# Side-chain swaps in an antibody Fv designed against ferredoxin

Target, ferredoxin: MKDPKGRKVVGFDKHVFVCENKRDSGHPRECCYRKSKDDIKTLFKKELEYYAKENIRINSAGCLDFCEQGPTIVIYPEGVWYSVMNPEKDIPEIVKEHLIDGNVVKRCLIEL

Starting Fv, numbered sequentially along the heavy (H:) and light (L:) chains: VH: EVQLVESGGGLVQPGGSLKLSCAASGFTISDYNMNWVRQAPGKGLEWVARINSKLLLSDTYYADSVKDRFTISRDDSKNTAYLQMNNLKTEDTAVYYCARGYFSIEEPSAYWGQGTLVTVSS VL: QTVVTQEPSLTVSPGGTVTLTCGSSTGAITTRISVNWVQQKPGQAPRGLIGSTNNRISGTPARFSGSLLGGKAALTLSGVQPEDEAEYYCLLRLDKPYVFGGGTKLTVL

Folding the sequences together gives this model.
């Protein structure tokens, strides 16, 4: 079977998975999930609009099992894990530095 | 103290090959993006190639002028980056610098080697 | 083909103020475009001065400041010293990973 869109390669140059782990209503785990579950995903997509780079995908994911560090994201193909503690500051920097320029944002790295 | 020392430059005929080395000390080379930048005599700076840190899968990038002729690589056990230059042309004549990191808020390129001269002449 | 344009040469008196500019043929330089400034003195390797448009690299004197000005990147030297005589390059990420400007030769007289 051929791909309906004629694609020859699977995947993306960068693929971002955003943790949307949700616990009990009113639970203090807001770092991974907020009332607007699209805050982090929406911020990524809006920031990417400032760049002409294609083949970058932002997806929501369930629990990524690092909620204590959260809100968490992981970026493939590298498998780099970030804690997005200040989305309005952190997401523009992650987009510019990692997704566009190929640099690690060390201040946001989850390191154990 | 961070240091970068380039070596392997010299005189080569057009169509020839040369391999440059960039020995790093004072830091672990695989933790950083590394770049080659060249400067033709009397001319400005030109970016040539980049190899990403190991965390970023050591991905490589090349200027169009050298793509398919040059290969950047790294040997982590020797803390050294390399630039393999094949099918050399007279316009490749330049001083070649290696530099640690570019365009990072956290890692602006503050560290450059002293350069090694490559002369491509028939 | 992207061209990054700088003044070929500028002259300033010691203690004076000068602003070097860096423009792109593709359009205005915005906050989303990282600009680095590199200094090269005669016979020496280049040295980074400013990263990410306005962040001084460690060891860069406070008299150097980076900014955006009228759709161009700008490097301003206030209180210029004789040792600032050098060639200054801007470096942008545009339609290639990195594009250097042609350089500005700053003469201090």
């Amino acid at each position: 079977m051929k791909d309906p869109k004629g694609r020859k390669v699977v995947g993306f140059d960068k693929h971002v998975f955003v943790c949307e782990n949700k616990r009990d209503s009113g639970h203090p785990r807001e770092c991974c999930y907020r009332k607007s579950k699209d805050d982090i995903k929406t911020l990524f997509k809006k920031e990417l609009e400032y760049y002409a780079k294609e083949n970058i995908r932002i997806n929501s994911a369930g629990c990524l099992d690092f909620c204590e560090q959260g809100p968490t994201i992981v970026i493939y193909p590298e498998g780099v894990w970030y804690s997005v503690m200040n989305p309005e500051k952190d997401i523009p920097e992650i987009v510019k530095e990692h997704l566009i320029d190929g640099n690690v944002v060390k201040r946001c790295l989850i390191e154990l | 103290e961070v240091q970068l020392v380039e070596s392997g430059g010299g005189l080569v005929q057009p169509g020839g090959s040369l391999k440059l080395s960039c020995a790093a000390s004072g830091f672990t080379i695989s933790d950083y993006n590394m770049n080659w930048v060249r400067q033709a005599p009397g001319k400005g700076l030109e970016w040539v190639a980049r190899i990403n840190s190991k965390l970023l899968l050591s991905d490589t990038y090349y200027a169009d002028s050298v793509k398919d002729r040059f290969t950047i690589s790294r040997d982590d056990s020797k803390n050294t980056a390399y630039l393999q230059m094949n099918n050399l042309k007279t316009e490749d004549t330049a001083v070649y610098y290696c530099a640690r990191g570019y365009f990072s808020i956290e890692e602006p390129s503050a560290y450059w080697g002293q350069g090694t001269l490559v002369t491509v002449s028939s | 083909q992207t061209v990054v344009t700088q003044e070929p040469s500028l002259t300033v008196s010691p203690g004076g103020t000068v602003t070097l500019t860096c423009g792109s043929s593709t359009g205005a330089i915005t906050t989303r475009i990282s600009v680095n400034w590199v200094q090269q003195k005669p016979g020496q390797a280049p040295r980074g001065l400013i990263g990410s448009t306005n962040n001084r690299i460690s060891g860069t004197p406070a008299r150097f400041s980076g900014s955006l000005l009228g759709g161009k990147a700008a490097l301003t030297l206030s209180g210029v010293q004789p040792e600032d005589e050098a060639e200054y390059y801007c470096l942008l990420r545009l339609d290639k990973p990195y594009v250097f400007g042609g350089g500005t030769k700053l003469t201090v007289l």

All structures and binding changes below are computational predictions, not laboratory measurements.

## 1. H:N33Q + L:L94G

In the starting design, the first reference, H:Asn33 of CDR-H1 hydrogen-bonds to target Asn103 and the Gly102 backbone; L:Leu94 of CDR-L3 has no persistent contact. The mutant ranks about level and is not kept. The longer glutamine holds only the Asn103 bond, suggesting some latitude for an amide here.

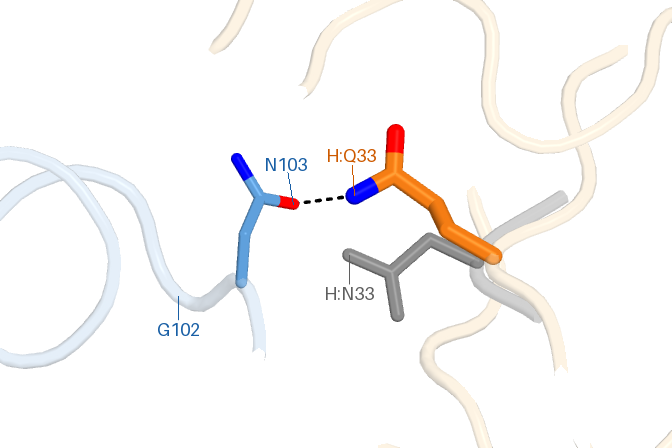
H:N33Q beside target Gly102 and Asn103, with the old side chain gray, the new orange and the target blue. Each close-up shows one of several predicted models, with close polar atoms joined by dashes; a bond that most other predictions lack is treated as absent in the text.

## 2. H:R50W + H:E106P + L:R32F

H:Arg50 (CDR-H2) hydrogen-bonds to the target backbone at Asp101, and H:Glu106 (CDR-H3) at Lys106 and Arg107. L:Arg32 (CDR-L1) pairs with target Glu47 and lies against Tyr50 and Tyr51. Predicted affinity falls sharply, and the reference stands. The mutant cannot be placed reliably, plausibly because three charged partners become nonpolar at once.

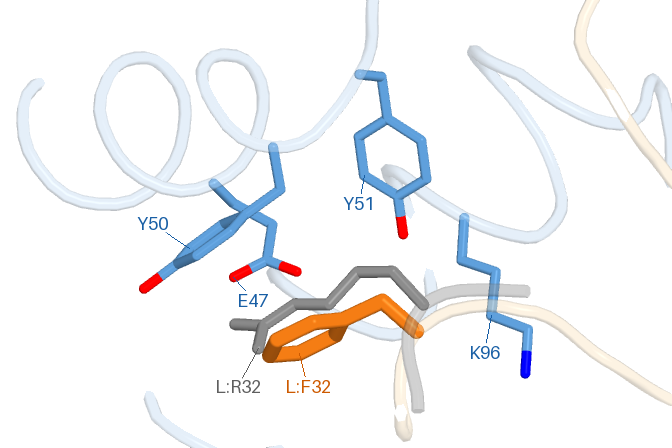
L:R32F, overlaid on the reference pose, with target Glu47, Tyr50 and Tyr51.

## 3. H:L57H + H:Y102R + L:R93M

H:Leu57 (CDR-H2) rests on target Pro77 and Glu78, while H:Tyr102 (CDR-H3) has no stable partner. L:Arg93 (CDR-L3) salt-bridges target Asp101 and hydrogen-bonds to the Ile100 backbone. The calculation strongly disfavors the mutant, leaving its pose uncertain. Methionine cannot replace the salt bridge, though the heavy-chain swaps may also contribute.

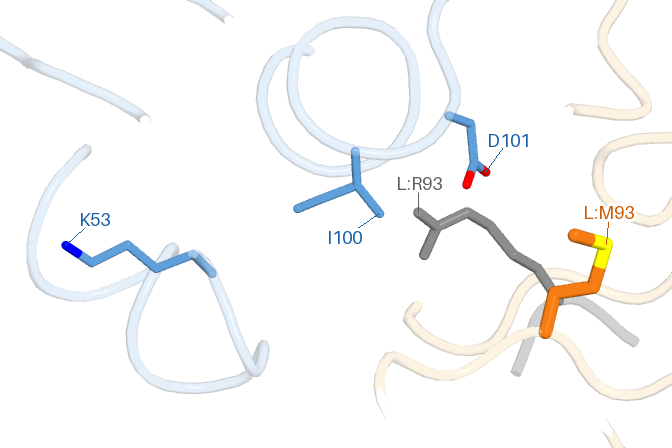
L:R93M near target Lys53, Ile100 and Asp101.

## 4. H:L56V + H:L57Y + H:Y102A

H:Leu56 nestles among target Glu78, His98, Gly102, Asn103 and Val104, with H:Leu57 alongside on Pro77 and Glu78; H:Tyr102 is unengaged. This mutant ranks far lower, and no dependable complex emerges. Valine may be too short for the site, or tyrosine too bulky beside it.

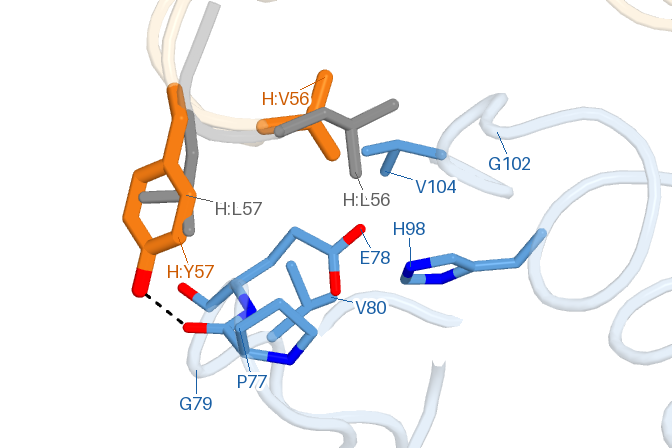
H:L56V + H:L57Y among target Pro77, Glu78, His98 and Val104.

## 5. H:N33Q + L:Y98K

H:Asn33 bonds to target Gly102 and Asn103, and L:Tyr98 (CDR-L3) grazes Asp101. Predicted affinity is essentially unchanged, so the reference stays. Glutamine keeps both bonds and adds one to the target Asp101 backbone, while lysine finds no lasting partner. L:Arg93 trades its bond to target Ile100 for a salt bridge with Glu97, so gains and losses may cancel.

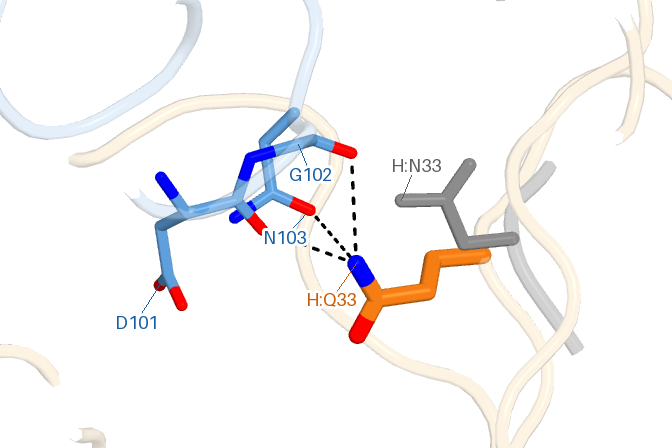
H:N33Q with target Asp101, Gly102 and Asn103.

## 6. H:N33Q + L:L94G + L:Y98K

These swaps replace the asparagine bonded to target Gly102 and Asn103, the unengaged leucine and the tyrosine skimming Asp101. The mutant ranks higher and becomes the reference. H:Gln33 preserves both bonds, and neither new light-chain residue holds the target. H:Asp59 no longer sits near the like-charged target Glu78, but L:Arg93 loses its Ile100 bond and Asp101 packing. Since mutants 1 and 5 are neutral, the benefit appears to depend on the combination, perhaps through a reshaped CDR-L3.

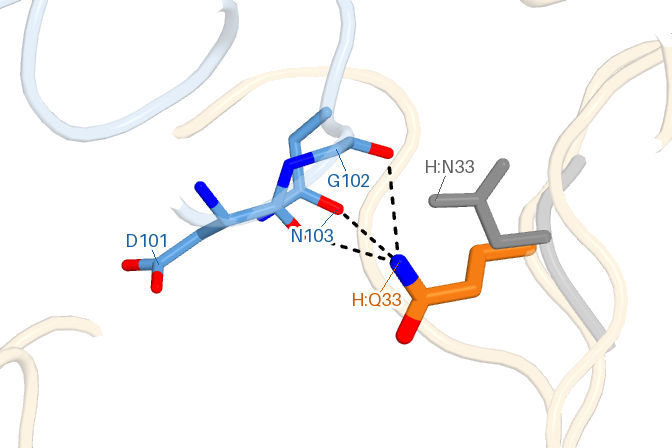
H:N33Q against the target stretch from Asp101 to Asn103.

## 7. H:S104K + L:R32Q

H:Ser104 (CDR-H3) lacks a regular contact, whereas L:Arg32 engages target Glu47, Tyr50 and Tyr51. The pair is expected to reduce affinity and is dropped. Glutamine retains both tyrosines but offers Glu47 only a hydrogen bond; the lysine goes unpartnered, and L:Ser34 loses its bond to target Lys96. The missing salt bridge is one likely cost.

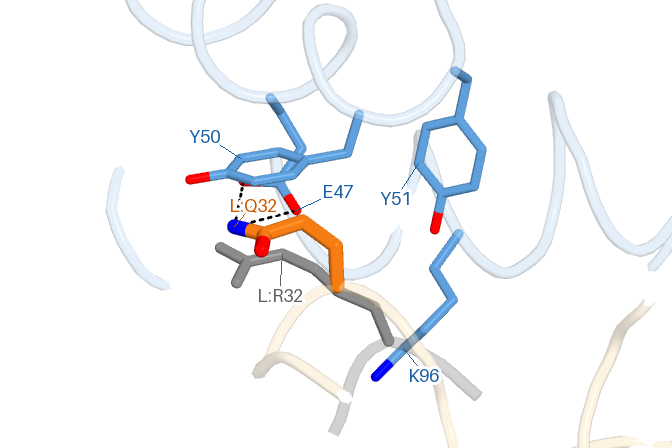
L:R32Q facing target Glu47, Tyr50, Tyr51 and Lys96.

## 8. H:G101L + H:I105T

In CDR-H3, H:Gly101 makes no sustained contact and H:Ile105 leans on target Glu93 and Glu97. Predicted affinity rises, and both swaps are carried forward. Leucine only brushes target Asn103, and threonine Glu93 and Lys96. Elsewhere, H:Tyr32 gains a hydrogen bond to target Lys106, H:Tyr102 meets Asn103, and H:Glu106 pairs with Lys89. The loop may settle differently, and a small polar residue may suit this charged surface better than isoleucine.

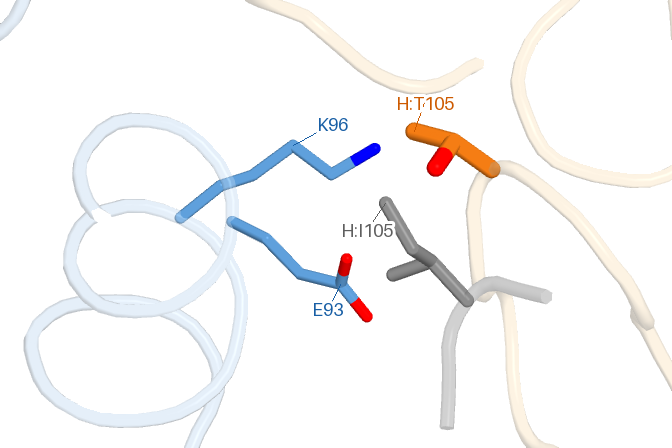
H:I105T near target Glu93 and Lys96, with the earlier binder overlaid on the new pose.

## 9. H:L56V + H:L57F + H:Y102K

The two leucines cover the target patch around Pro77, Glu78, His98 and Val104, and H:Tyr102 now touches Asn103. By the score, the mutant is far inferior. Its binding mode is unresolved, as in mutant 4, which casts suspicion on their shared pairing of H:Val56 with an aromatic neighbor, although both also lose H:Tyr102.

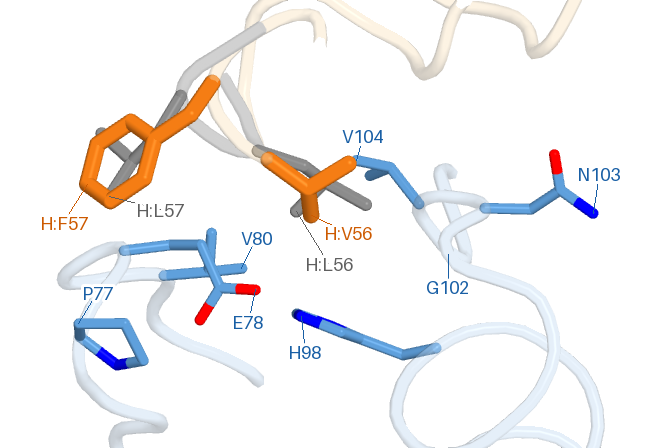
H:L56V + H:L57F with target Pro77, Glu78, His98 and Val104.

## 10. H:Q33S + H:S104H

H:Gln33 bonds to the target backbone at Asp101 and Gly102; H:Ser104 now lightly touches Glu93 and Glu97. The mutant ranks lower and is set aside. Histidine lies against both glutamates, but serine seems too short to keep the backbone bonds. L:Arg93 also loses its salt bridge to target Asp101, and new hydrogen bonds from H:Arg50 apparently do not compensate.

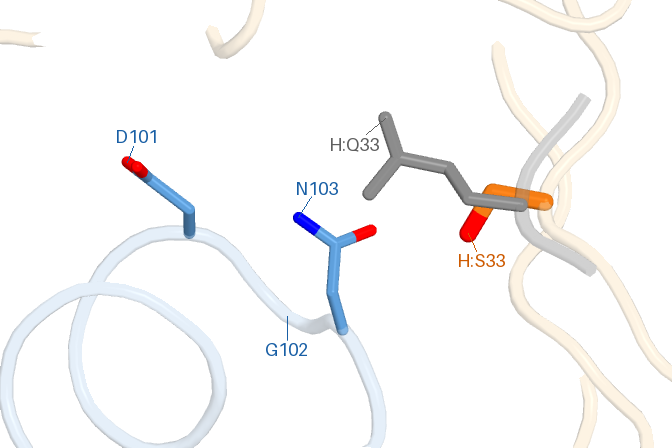
H:Q33S beside target Asp101, Gly102 and Asn103.

## 11. H:A110D + L:D95Y

Neither H:Ala110 (CDR-H3) nor L:Asp95 (CDR-L3) consistently touches the target. The calculation favors the mutant, which becomes the reference. The new residues also lack firm contacts, but the pose shifts: H:Arg50 gains a salt bridge to target Asp101 and H:Asn52 meets Gly102, while some contacts lapse, including that of H:Glu106 with Lys89. The benefit is probably indirect and cannot be assigned to either swap.

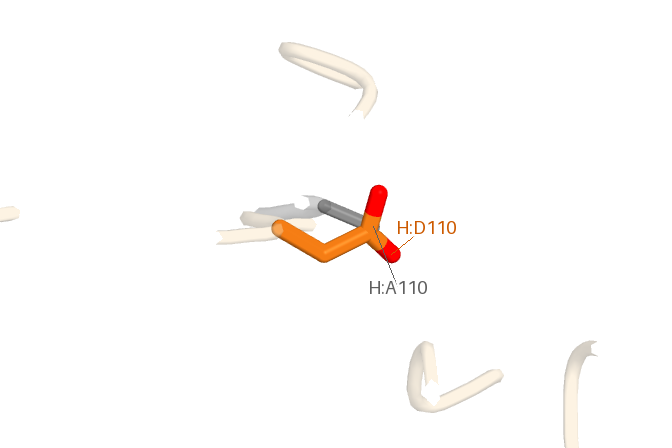
H:A110D, with no target residue near enough to be drawn.

## 12. H:Y32L + H:L56A + H:L57D

H:Tyr32 (CDR-H1) hydrogen-bonds to target Lys106, and the leucines occupy their patch around Pro77, Glu78 and Val104. Predicted affinity falls steeply, leaving the reference in place. The Lys106 bond disappears, alanine makes only glancing contacts, and aspartate leaves Pro77 while staying against Glu78. Lost nonpolar packing and like-charge repulsion probably both contribute.

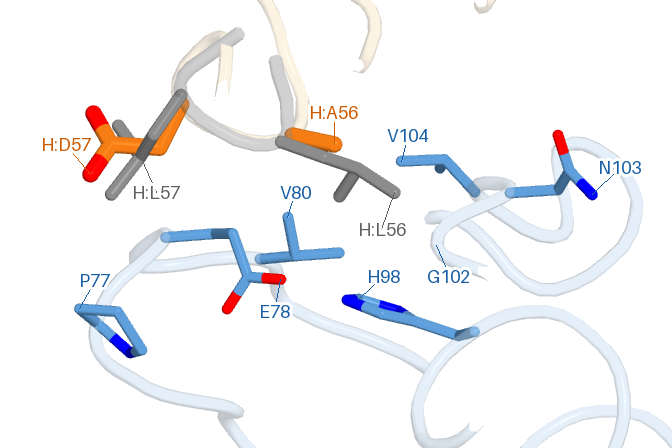
H:L56A + H:L57D among target Pro77, Glu78, Gly102 and Val104.

## 13. H:L55F + H:L57N + L:S34N

H:Leu55 (CDR-H2) sits against target Val80, Val104 and Leu109, and H:Leu57 against Pro77 and Glu78. L:Ser34 (CDR-L1) hydrogen-bonds to target Lys96 and Glu97. The mutant is inferior by the score and is not adopted. Phenylalanine exchanges target Val80 and Leu109 for Lys106, H:Asn57 loses Pro77, and L:Asn34 hydrogen-bonds only to Glu97. Salt bridges to target Lys14 and Glu54 also vanish. A poorer fit to the hydrophobic patch may explain part of the decline.

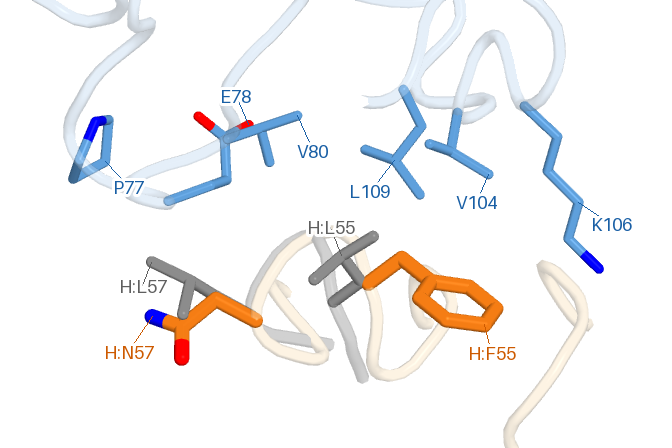
H:L55F + H:L57N with target Pro77, Glu78, Val80, Val104 and Leu109.

## 14. H:Q33Y + H:L55I

H:Gln33 holds the target backbone at Asp101 and Gly102, while H:Leu55 contacts Val80, Val104 and Leu109. These swaps are expected to reduce affinity greatly, and they yield no trustworthy pose. Tyrosine may crowd the target loop, or β-branched isoleucine may fit poorly where leucine lies.

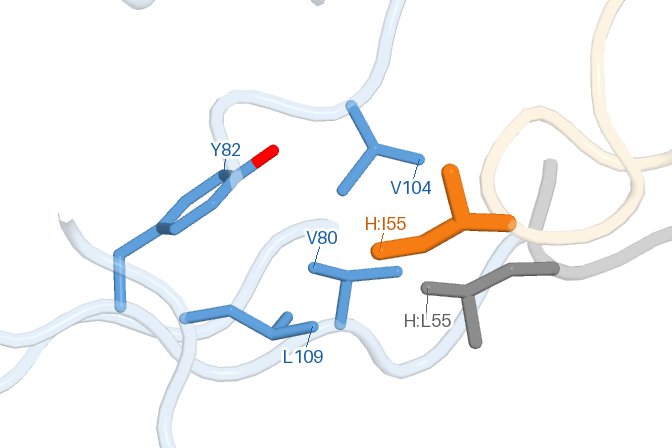
H:L55I, superposed on the reference pose, near target Val80, Tyr82, Val104 and Leu109.

## 15. H:F103Y + H:E106D + L:P97Y

In CDR-H3, H:Phe103 touches target Asn103 and H:Glu106 touches Arg107; L:Pro97 (CDR-L3) has no regular partner. The ranking barely moves, and the reference is retained. H:Tyr103 preserves its contact, the shorter aspartate just reaches Arg107, and L:Tyr97 stays unengaged, suggesting some tolerance at these positions.

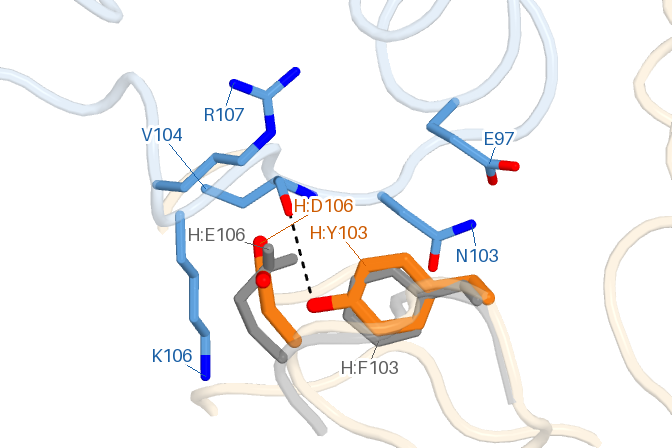
H:F103Y + H:E106D beside target Asn103, Lys106 and Arg107.

## Final design and target preferences

The best design is mutant 11, which ranks far above the start and has a confidently predicted interface. It carries H:N33Q + H:G101L + H:I105T + H:A110D + L:L94G + L:D95Y + L:Y98K.

Final Fv: VH: EVQLVESGGGLVQPGGSLKLSCAASGFTISDYQMNWVRQAPGKGLEWVARINSKLLLSDTYYADSVKDRFTISRDDSKNTAYLQMNNLKTEDTAVYYCARLYFSTEEPSDYWGQGTLVTVSS VL: QTVVTQEPSLTVSPGGTVTLTCGSSTGAITTRISVNWVQQKPGQAPRGLIGSTNNRISGTPARFSGSLLGGKAALTLSGVQPEDEAEYYCLLRGYKPKVFGGGTKLTVL

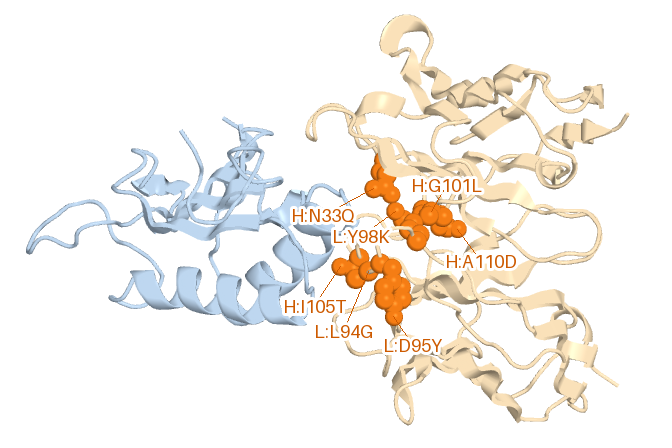
The final complex, with the target pale blue, the binder pale orange and side chains differing from the start as orange spheres.

The predictions favor leucines at H:55, H:56 and H:57, covering target Pro77, Val80, His98, Val104 and Leu109, with an amide at H:33 bonding to the backbone around Gly102. Complementary charges surround this core. H:Arg50, L:Arg93 and L:Lys98 converge on target Asp101, while L:Arg32 pairs with Glu47, L:Lys96 with Glu54, H:Asp59 with Lys14 and H:Glu107 with Lys106. Predicted gains come from combinations involving CDR3 residues with little direct contact, probably by adjusting how their neighbors meet the target.

Because every mutant carries several swaps, single-position preferences remain inferences. With that caveat, the calculation disfavors combinations that shrink the CDR-H2 leucines or make them aromatic or polar, replace the H:33 amide with serine or tyrosine, or remove the arginines facing the target's acidic residues.